The binder covers a surface made mostly of loops, flanked by a helix and a little strand, where nonpolar side chains lie beside exposed backbone and a run of acidic residues. This surface belongs to an acyl-homoserine-lactone synthase from Sphingomonadaceae, and the design facing it is a two-helix minibinder.

Target sequence: MLKVTTPGTEPDAALLRAMFAARKAVFIDLLGWDLPVLAGQYEMDQFDDEHARYLILSDNGDHLASARLLPTTRQGILSGLFPMLCAGPVPCAPDTFEITRFCLDRSLNARERRDVRNSLVHALATFAIEAGISRYCAVAGLGWFRQIERFGWSCRALGAPIRTGGQELVGLEIGITADTPQLLEAAGIHCGHGDNRAKAKPGSLPAGHKEWH

Starting binder sequence: MTELEVLLKLYVEIFFEVVEYSKRQIDEAFNAGDYEKLEEKIESARRKLSLFSNLIVILIKEIRQ

Computed backbone of the complex, before any changes:
């Protein structure tokens, strides 16, 4: 049974540890990002402090996907590392959070990956409504940004794409309203109620550039 | 246990895993006589332990408030 663990629910140290290991496997081992590896097992950075909020999708205690939310009222990935992606002021407001480290488990097959991705996207929207978050921002690869635009929610680029390290990056902003979950569902982005019990073996390449820095 | 206390316990456990891993890497480079690699591993350990100790101290200060 697919389970969503959100901020403010009972803490689960085993899931958090599994998330940090999954981030290493995806962002360092698969994607080759130049990030520090802790104990040869974990990807964690200076933003993994008490202000970070995590959404984790799991099945019977196994990590399937996760995302890290950072407050925009503090320095984050967009403001600290990629401010040049914004043509105007970098988003900064108490009701605006940055989606970072959007991570799908490497064991998922192509169909599972789509279903789990859609479930995490839907969970981000429903959590935003519950938490009083009216906007998300993020840094994304251009290919992933184009997919996000087609999810039916309010989504716009914050500036022109910039090529860096062989990849085009875009700063983006997503508006969240009470209608956002219905907009996602109309585009086929549903809450996960399907059978997710089967996992593909590691080594399957992810479809496109599904990363939020 | 509060969410912060759970996070602190987890981060202290990971801190010791970083120490153990760093020790193994430093020992390996030293025993091989590879002093360029030894310097690299010492600097890597310093950066990683500094990062993680800063996170741990921040959590401790938040819990004390």
């Amino acid at each position: 049974m697919l389970k969503v663990t959100t901020p403010g629910t009972e803490p689960d140290a085993a899931l958090l540890r599994a998330m940090f290991a999954a981030r290493k496997a995806v962002f360092i081992d698969l994607l080759g990002w130049d990030l520090p590896v802790l104990a040869g097992q974990y990807e964690m950075d200076q933003f993994d402090d008490e202000h970070a909020r995590y959404l984790i999708l799991s099945d019977n205690g196994d990590h399937l996907a996760s995302a890290r939310l950072l407050p925009t009222t503090r320095q984050g990935i967009l403001s600290g590392l990629f401010p040049m992606l914004c043509a105007g002021p970098v988003p900064c407001a108490p009701d605006t959070f940055e989606i970072t480290r959007f991570c799908l488990d490497r064991s998922l097959n192509a169909r599972e990956r789509r279903d789990v991705r859609n479930s995490l996207v839907h969970a981000l929207a429903t959590f935003a409504i519950e938490a009083g978050i009216s906007r998300y921002c993020a840094v994304a690869g251009l290919g992933w940004f184009r997919q996000i635009e087609r999810f039916g929610w309010s989504c716009r680029a914050l500036g022109a794409p910039i090529r860096t390290g062989g990849q085009e990056l875009v700063g983006l902003e997503i508006g969240i309203t009470a209608d956002t979950p219905q907009l996602l569902e109309a585009a086929g982005i549903h809450c996960g109620h399907g059978d997710n019990r089967a996992k593909a073996k590691p080594g399957s390449l992810p479809a496109g550039h599904k990363e939020w820095h | 246990m509060t969410e912060l206390e759970v996070l602190l316990k987890l981060y202290v456990e990971i801190f010791f895993e970083v120490v153990e891993y760093s020790k193994r890497q430093i020992d390996e480079a030293f025993n091989a006589g590879d002093y360029e690699k030894l310097e690299e591993k010492i600097e890597s350990a310093r950066r990683k332990l500094s990062l993680f100790s800063n996170l741990i101290v921040i959590l401790i200060k938040e819990i004390r408030q």

All structures and all shifts in binding described here are computed, and none has been checked by experiment. Each step changes the parent, meaning the best design so far.

Binder Y21, in the first helix, rests against target A39 and G40. Would you expect Y21->K to loosen the binder's hold?

Prediction: Yes, it loosens greatly, and the parent stays. The variant cannot be placed reliably on the target, so its contacts are unknown. A flexible, charged lysine may be a poor cover for this stretch of loop.

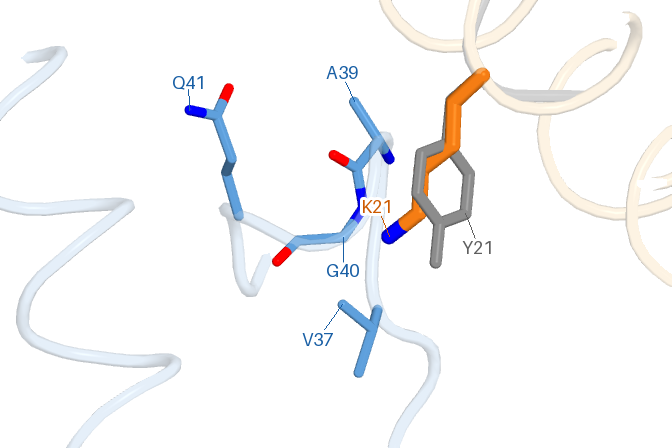
Y21->K laid onto the parent's pose near target A39 and G40, with the old side chain gray, the new one orange and target residues blue. The close-ups each come from a single predicted structure, whose polar contacts are dashed; a bond that most other predictions lack is treated as absent in the text.

Binder E17, in the first helix, forms a salt bridge with target R17 and both touches and hydrogen-bonds to target Y42. Is the E17->V variant worse at binding than the parent?

Prediction: Yes, it is far worse, and is set aside. No trustworthy pose emerges. Valine offers neither a charge nor a side-chain hydrogen bond, which probably accounts for the loss.

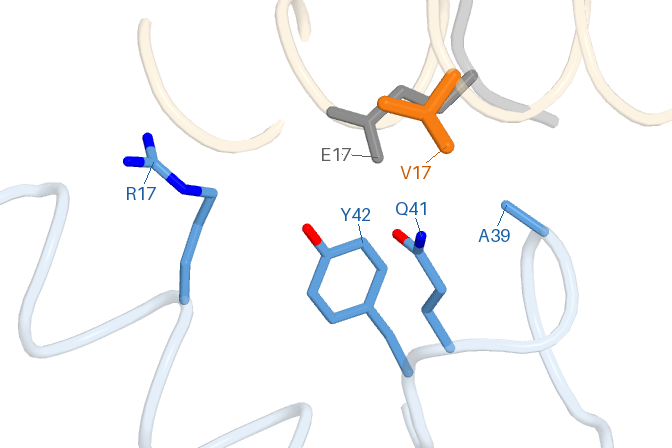
E17->V beside target R17 and Y42.

Binder K48, in the second helix, lies against target V37 and L38 and hydrogen-bonds to the V37 backbone. Would K48->Q be worth keeping for binding purposes?

Prediction: Yes, binding improves greatly, and this variant becomes the parent. Glutamine still touches target L38 but bonds to the backbone of A39, while binder L51 gains contact with L38. A neutral amide, able to donate and accept hydrogen bonds, may suit this loop better than a long, charged side chain.

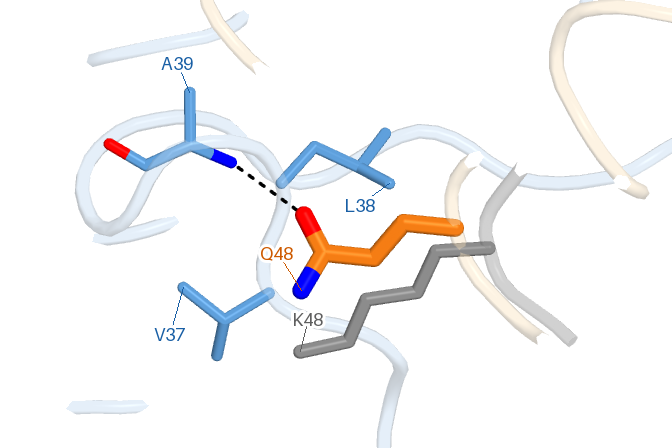
K48->Q with target V37, L38 and A39.

Binder L7, in the first helix, only grazes target L16 and D49. Is L7->K expected to enhance or reduce affinity?

Prediction: It is expected to enhance it, and the change is carried forward. Lysine hydrogen-bonds to the backbone of target D49 and A52. Binder L10 also gains contact with target F20, and binder I58 with target E50. The amine likely anchors a spot where leucine had no polar group to offer.

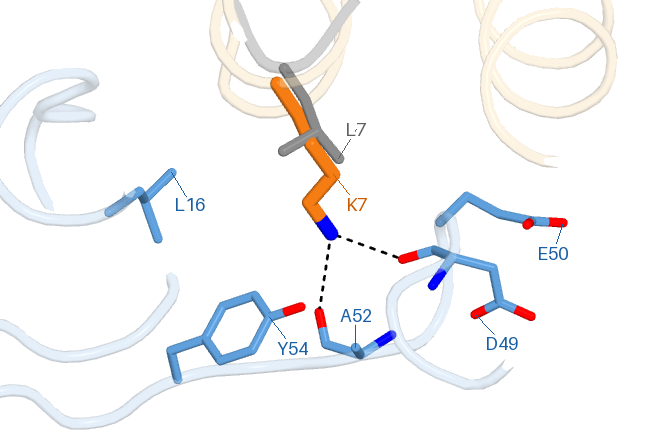
L7->K among target L16, D49, E50 and A52.

Binder Y11, in the first helix, sits against target F20 and M44 and hydrogen-bonds to the D48 backbone. Binder L55, in the second, touches target D49. Is the joint effect of Y11->M and L55->Q on affinity positive, negative or null?

Prediction: Strongly negative, so neither is kept. Binder M11 retains only target M44, and binder Q55 bonds to the target's D45 backbone. Binder L51 loses target D45 and Q46, and binder I58 loses target E50. Removing tyrosine's ring and hydroxyl is a plausible cause, but the two changes cannot be separated.

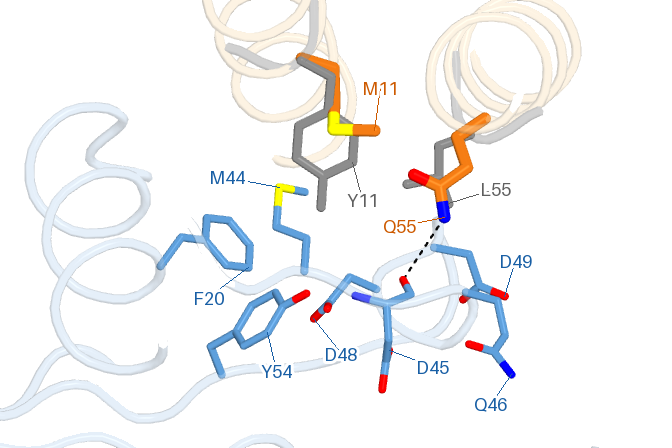
Y11->M and L55->Q with target F20, M44, D45, D48 and D49.

Binder T2, in the opening loop, brushes target P11, while binder Q48 touches target L38 and bonds to the A39 backbone. Could you tell me whether T2->I with Q48->Y improves affinity?

Prediction: No, affinity drops sharply, and the parent stands. Binder I2 still hardly reaches target P11, and binder Y48 leans on target P36 instead. Binder E3 loses its bond to the target's G8 backbone, and binder L10 loses target F20. The bulky ring may unseat the binder, though a contribution from position 2 cannot be excluded.

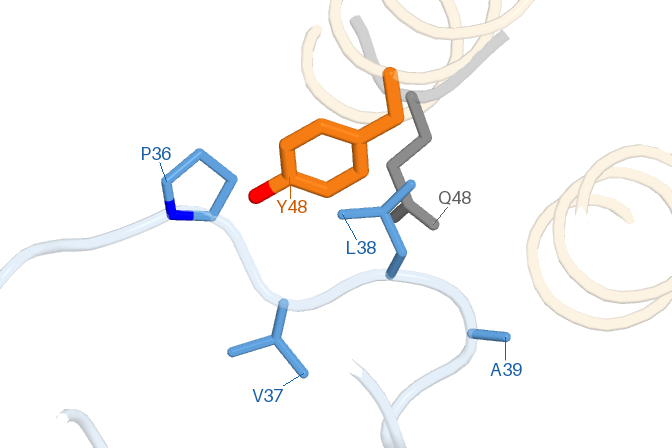
Q48->Y along target P36, V37, L38 and A39.

In the first helix, binder L4 touches target E50, and binder E17 engages target R17 and Y42. Would you expect L4->F with E17->P to loosen the hold?

Prediction: Yes, it loosens greatly, and both are dropped. Binder F4 still meets target E50, but binder P17 merely skims target A39. Binder E3 parts from target P11, and binder V18 from target A39. Proline, like valine, removes the salt bridge and can also distort a helix, making it the likelier cause, although it is not tested alone.

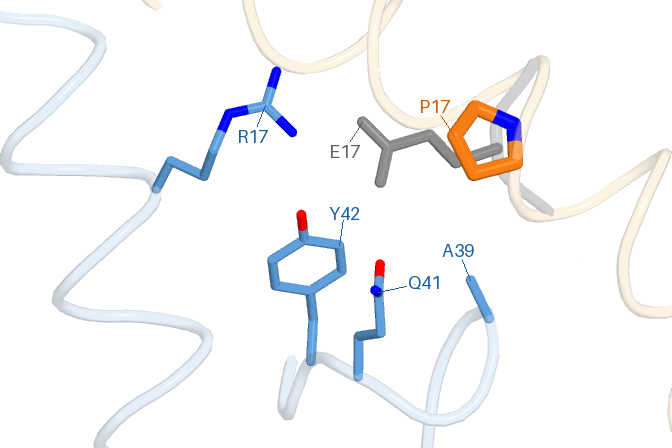
E17->P near target R17, A39 and Y42.

In the second helix, binder L55 touches target D49, and binder E62 lies against target E50, which shares its negative charge. Is the variant with L55->Y and E62->P worse at binding than the parent?

Prediction: Yes, it is much worse, and is not kept. Binder Y55 bonds to the backbone of target D45 and Q46 and touches Q46 and D48. Binder P62 has no lasting contact, and binder L51 loses target D45. Crowding by tyrosine, helix disruption by proline, or both may outweigh the new hydrogen bonds.

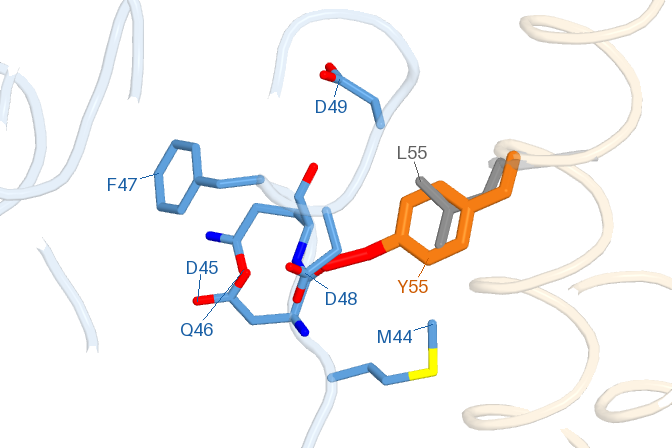
L55->Y with target D45, Q46, D48 and D49.

Binder E62 thus remains next to the acidic target E50. If E62->K were adopted, would it be worth keeping?

Prediction: Not especially; binding barely changes, and the parent stays. Lysine touches target E50 without forming a salt bridge. Near the helix end, water may screen the charges.

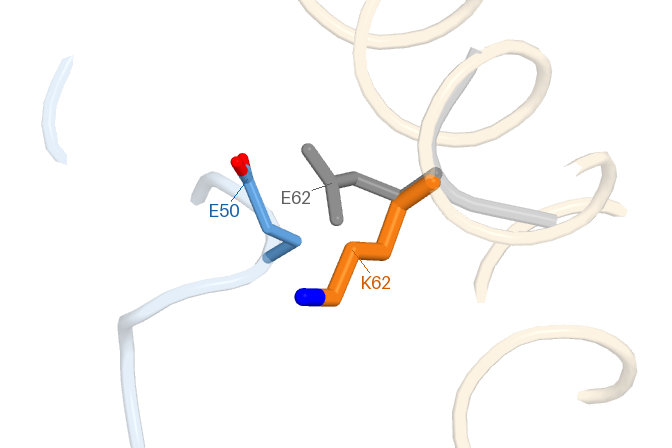
E62->K beside target E50.

Binder L51, in the second helix, nestles against target L38, D45 and Q46. Is L51->M expected to be affinity-enhancing or affinity-reducing?

Prediction: It is expected to be neither, so leucine remains. Methionine keeps target L38 and D45 but not Q46, and binder I58 loses target E50. A nonpolar side chain of similar size seems to serve about equally well.

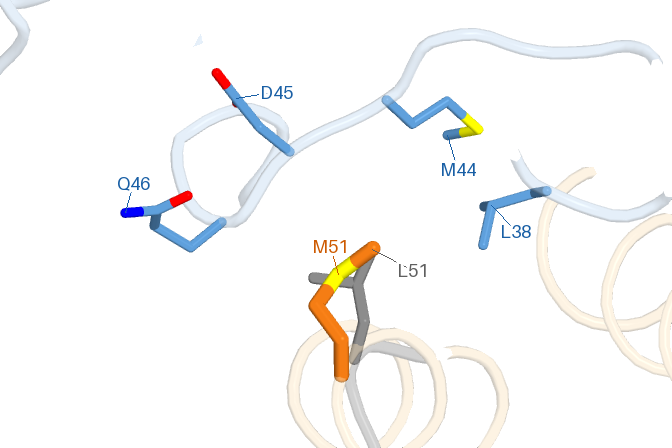
L51->M among target L38, M44, D45 and Q46.

E62->A removes the binder's negative charge where it meets target E50. Is the effect on affinity positive, negative or null?

Prediction: Essentially null, and the change is not adopted. Alanine still contacts target E50. With acidic, basic and neutral residues faring alike, charge here appears to matter little.

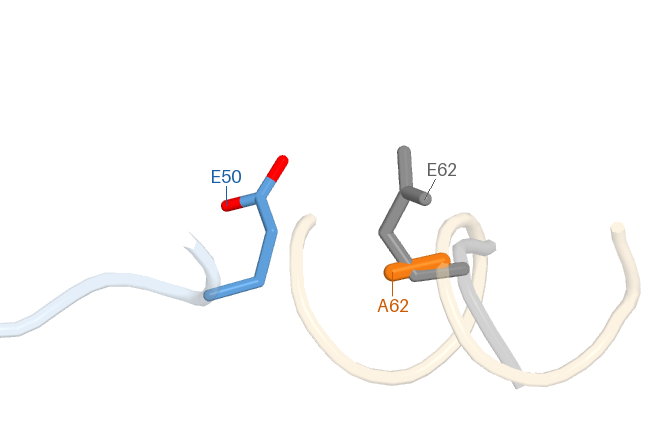
E62->A beside target E50.

In the second helix, binder F52 presses on target L38 and M44, and binder I58 on target E50. Could you tell me whether F52->I with I58->K improves affinity?

Prediction: Yes, affinity improves, and both pass into the parent. Binder I52 keeps target L38 and M44, while binder K58 forms a salt bridge with target D49. Binder I14 gains target L38 and M44, and binder L55 gains target D48. The smaller isoleucine may let its neighbours settle closer while lysine complements the acidic loop, but neither can be credited alone.

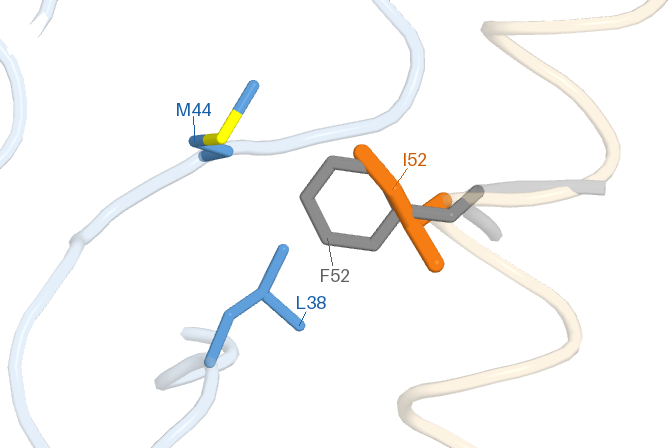
F52->I with target L38 and M44.

Binder M1, at the chain's tip, just brushes target P11, and binder K9, in the first helix, has no stable target contact. Would you expect M1->S with K9->E to loosen the hold?

Prediction: No, the hold is about the same, and the parent is retained. Neither new residue settles against the target, which probably explains the indifference.

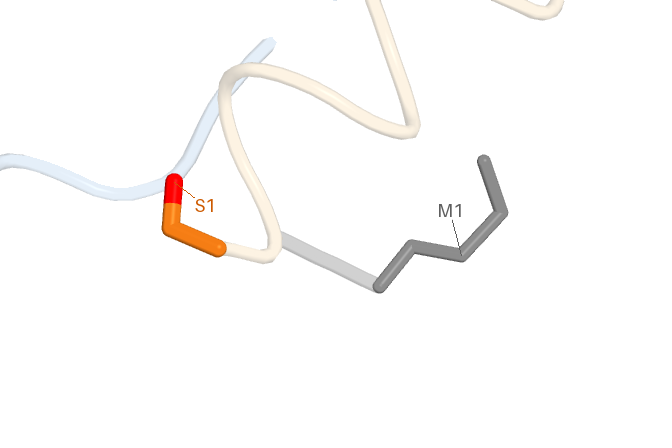
M1->S with the parent laid onto the new pose and no target residue near enough to draw.

Binder E13, in the first helix, forms a salt bridge with target R17. Is the E13->Y variant worse at binding than the parent?

Prediction: No, it is roughly equivalent, and glutamate stays. Tyrosine lies against target R17. Aromatic rings often pair well with arginine, so this contact may offset the lost bridge, or the bridge may contribute little.

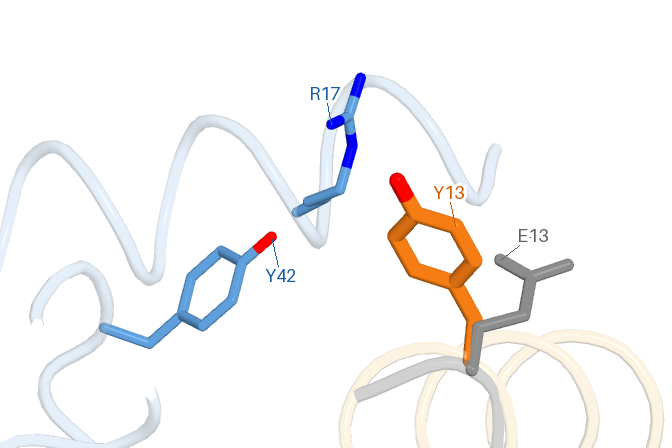
E13->Y near target R17 and Y42.

Binder Y21 covers target A39 and G40, and binder E62 adjoins target E50. Would Y21->Q with E62->K be worth keeping?

Prediction: Not especially; binding hardly moves, and neither is adopted. Binder Q21 touches target A39 and bonds to the backbone of A39 and G40, while binder K62 touches target E50. Since E62->K alone makes little difference in an earlier parent, glutamine's hydrogen bonds probably stand in for the ring's packing.

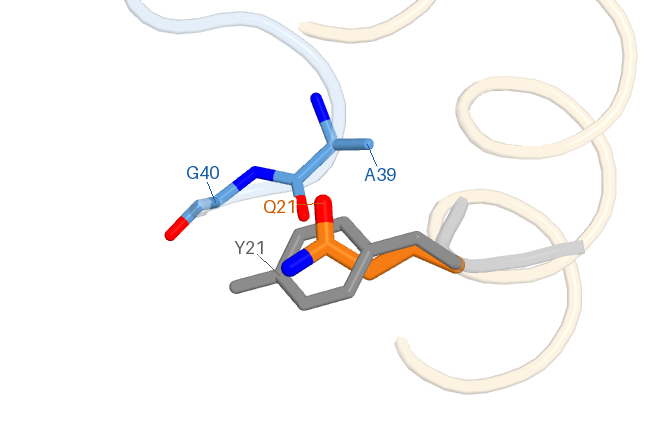
Y21->Q with target A39 and G40.

The best design overall carries L7->K, K48->Q, F52->I and I58->K, and is predicted to bind far better than the start.

Final binder sequence: MTELEVKLKLYVEIFFEVVEYSKRQIDEAFNAGDYEKLEEKIESARRQLSLISNLIVKLIKEIRQ

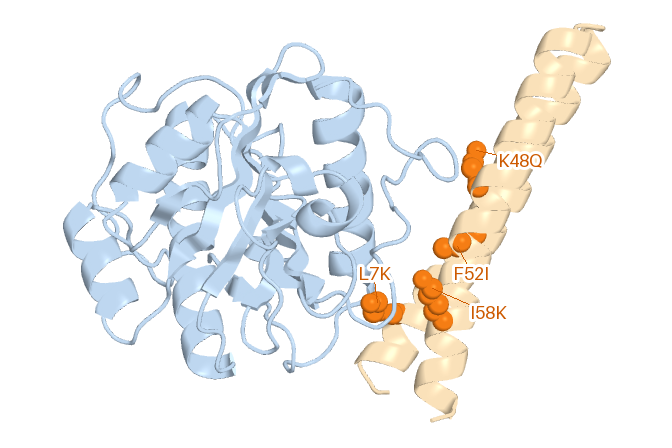
The whole final complex, with the target pale blue, the binder pale orange and the side chains that differ from the start as orange spheres.

Against this target, the predictions favor a nonpolar centre edged with polar anchors. Binder L10, Y11, I14, V18 and I52 cover the patch around target F20, L38 and M44, with leucine or methionine alongside at binder position 51. Around them, the favored binder residues are glutamate at 17 for target R17 and Y42, glutamine at 48 for the target's A39 backbone, and lysine at 7 for its D49 backbone. Lysine at 58, bridging to target D49, is favored together with isoleucine at 52.

Binder position 21 appears to accept tyrosine or glutamine, but not lysine. Positions 1, 9 and 13 tolerate the changes tried, and charge at 62 makes little predicted difference. The predictions argue against losing the acid at 17. On the less certain evidence of paired changes, they also discourage proline within either helix, a bulky ring at 48, and giving up binder Y11 or L55.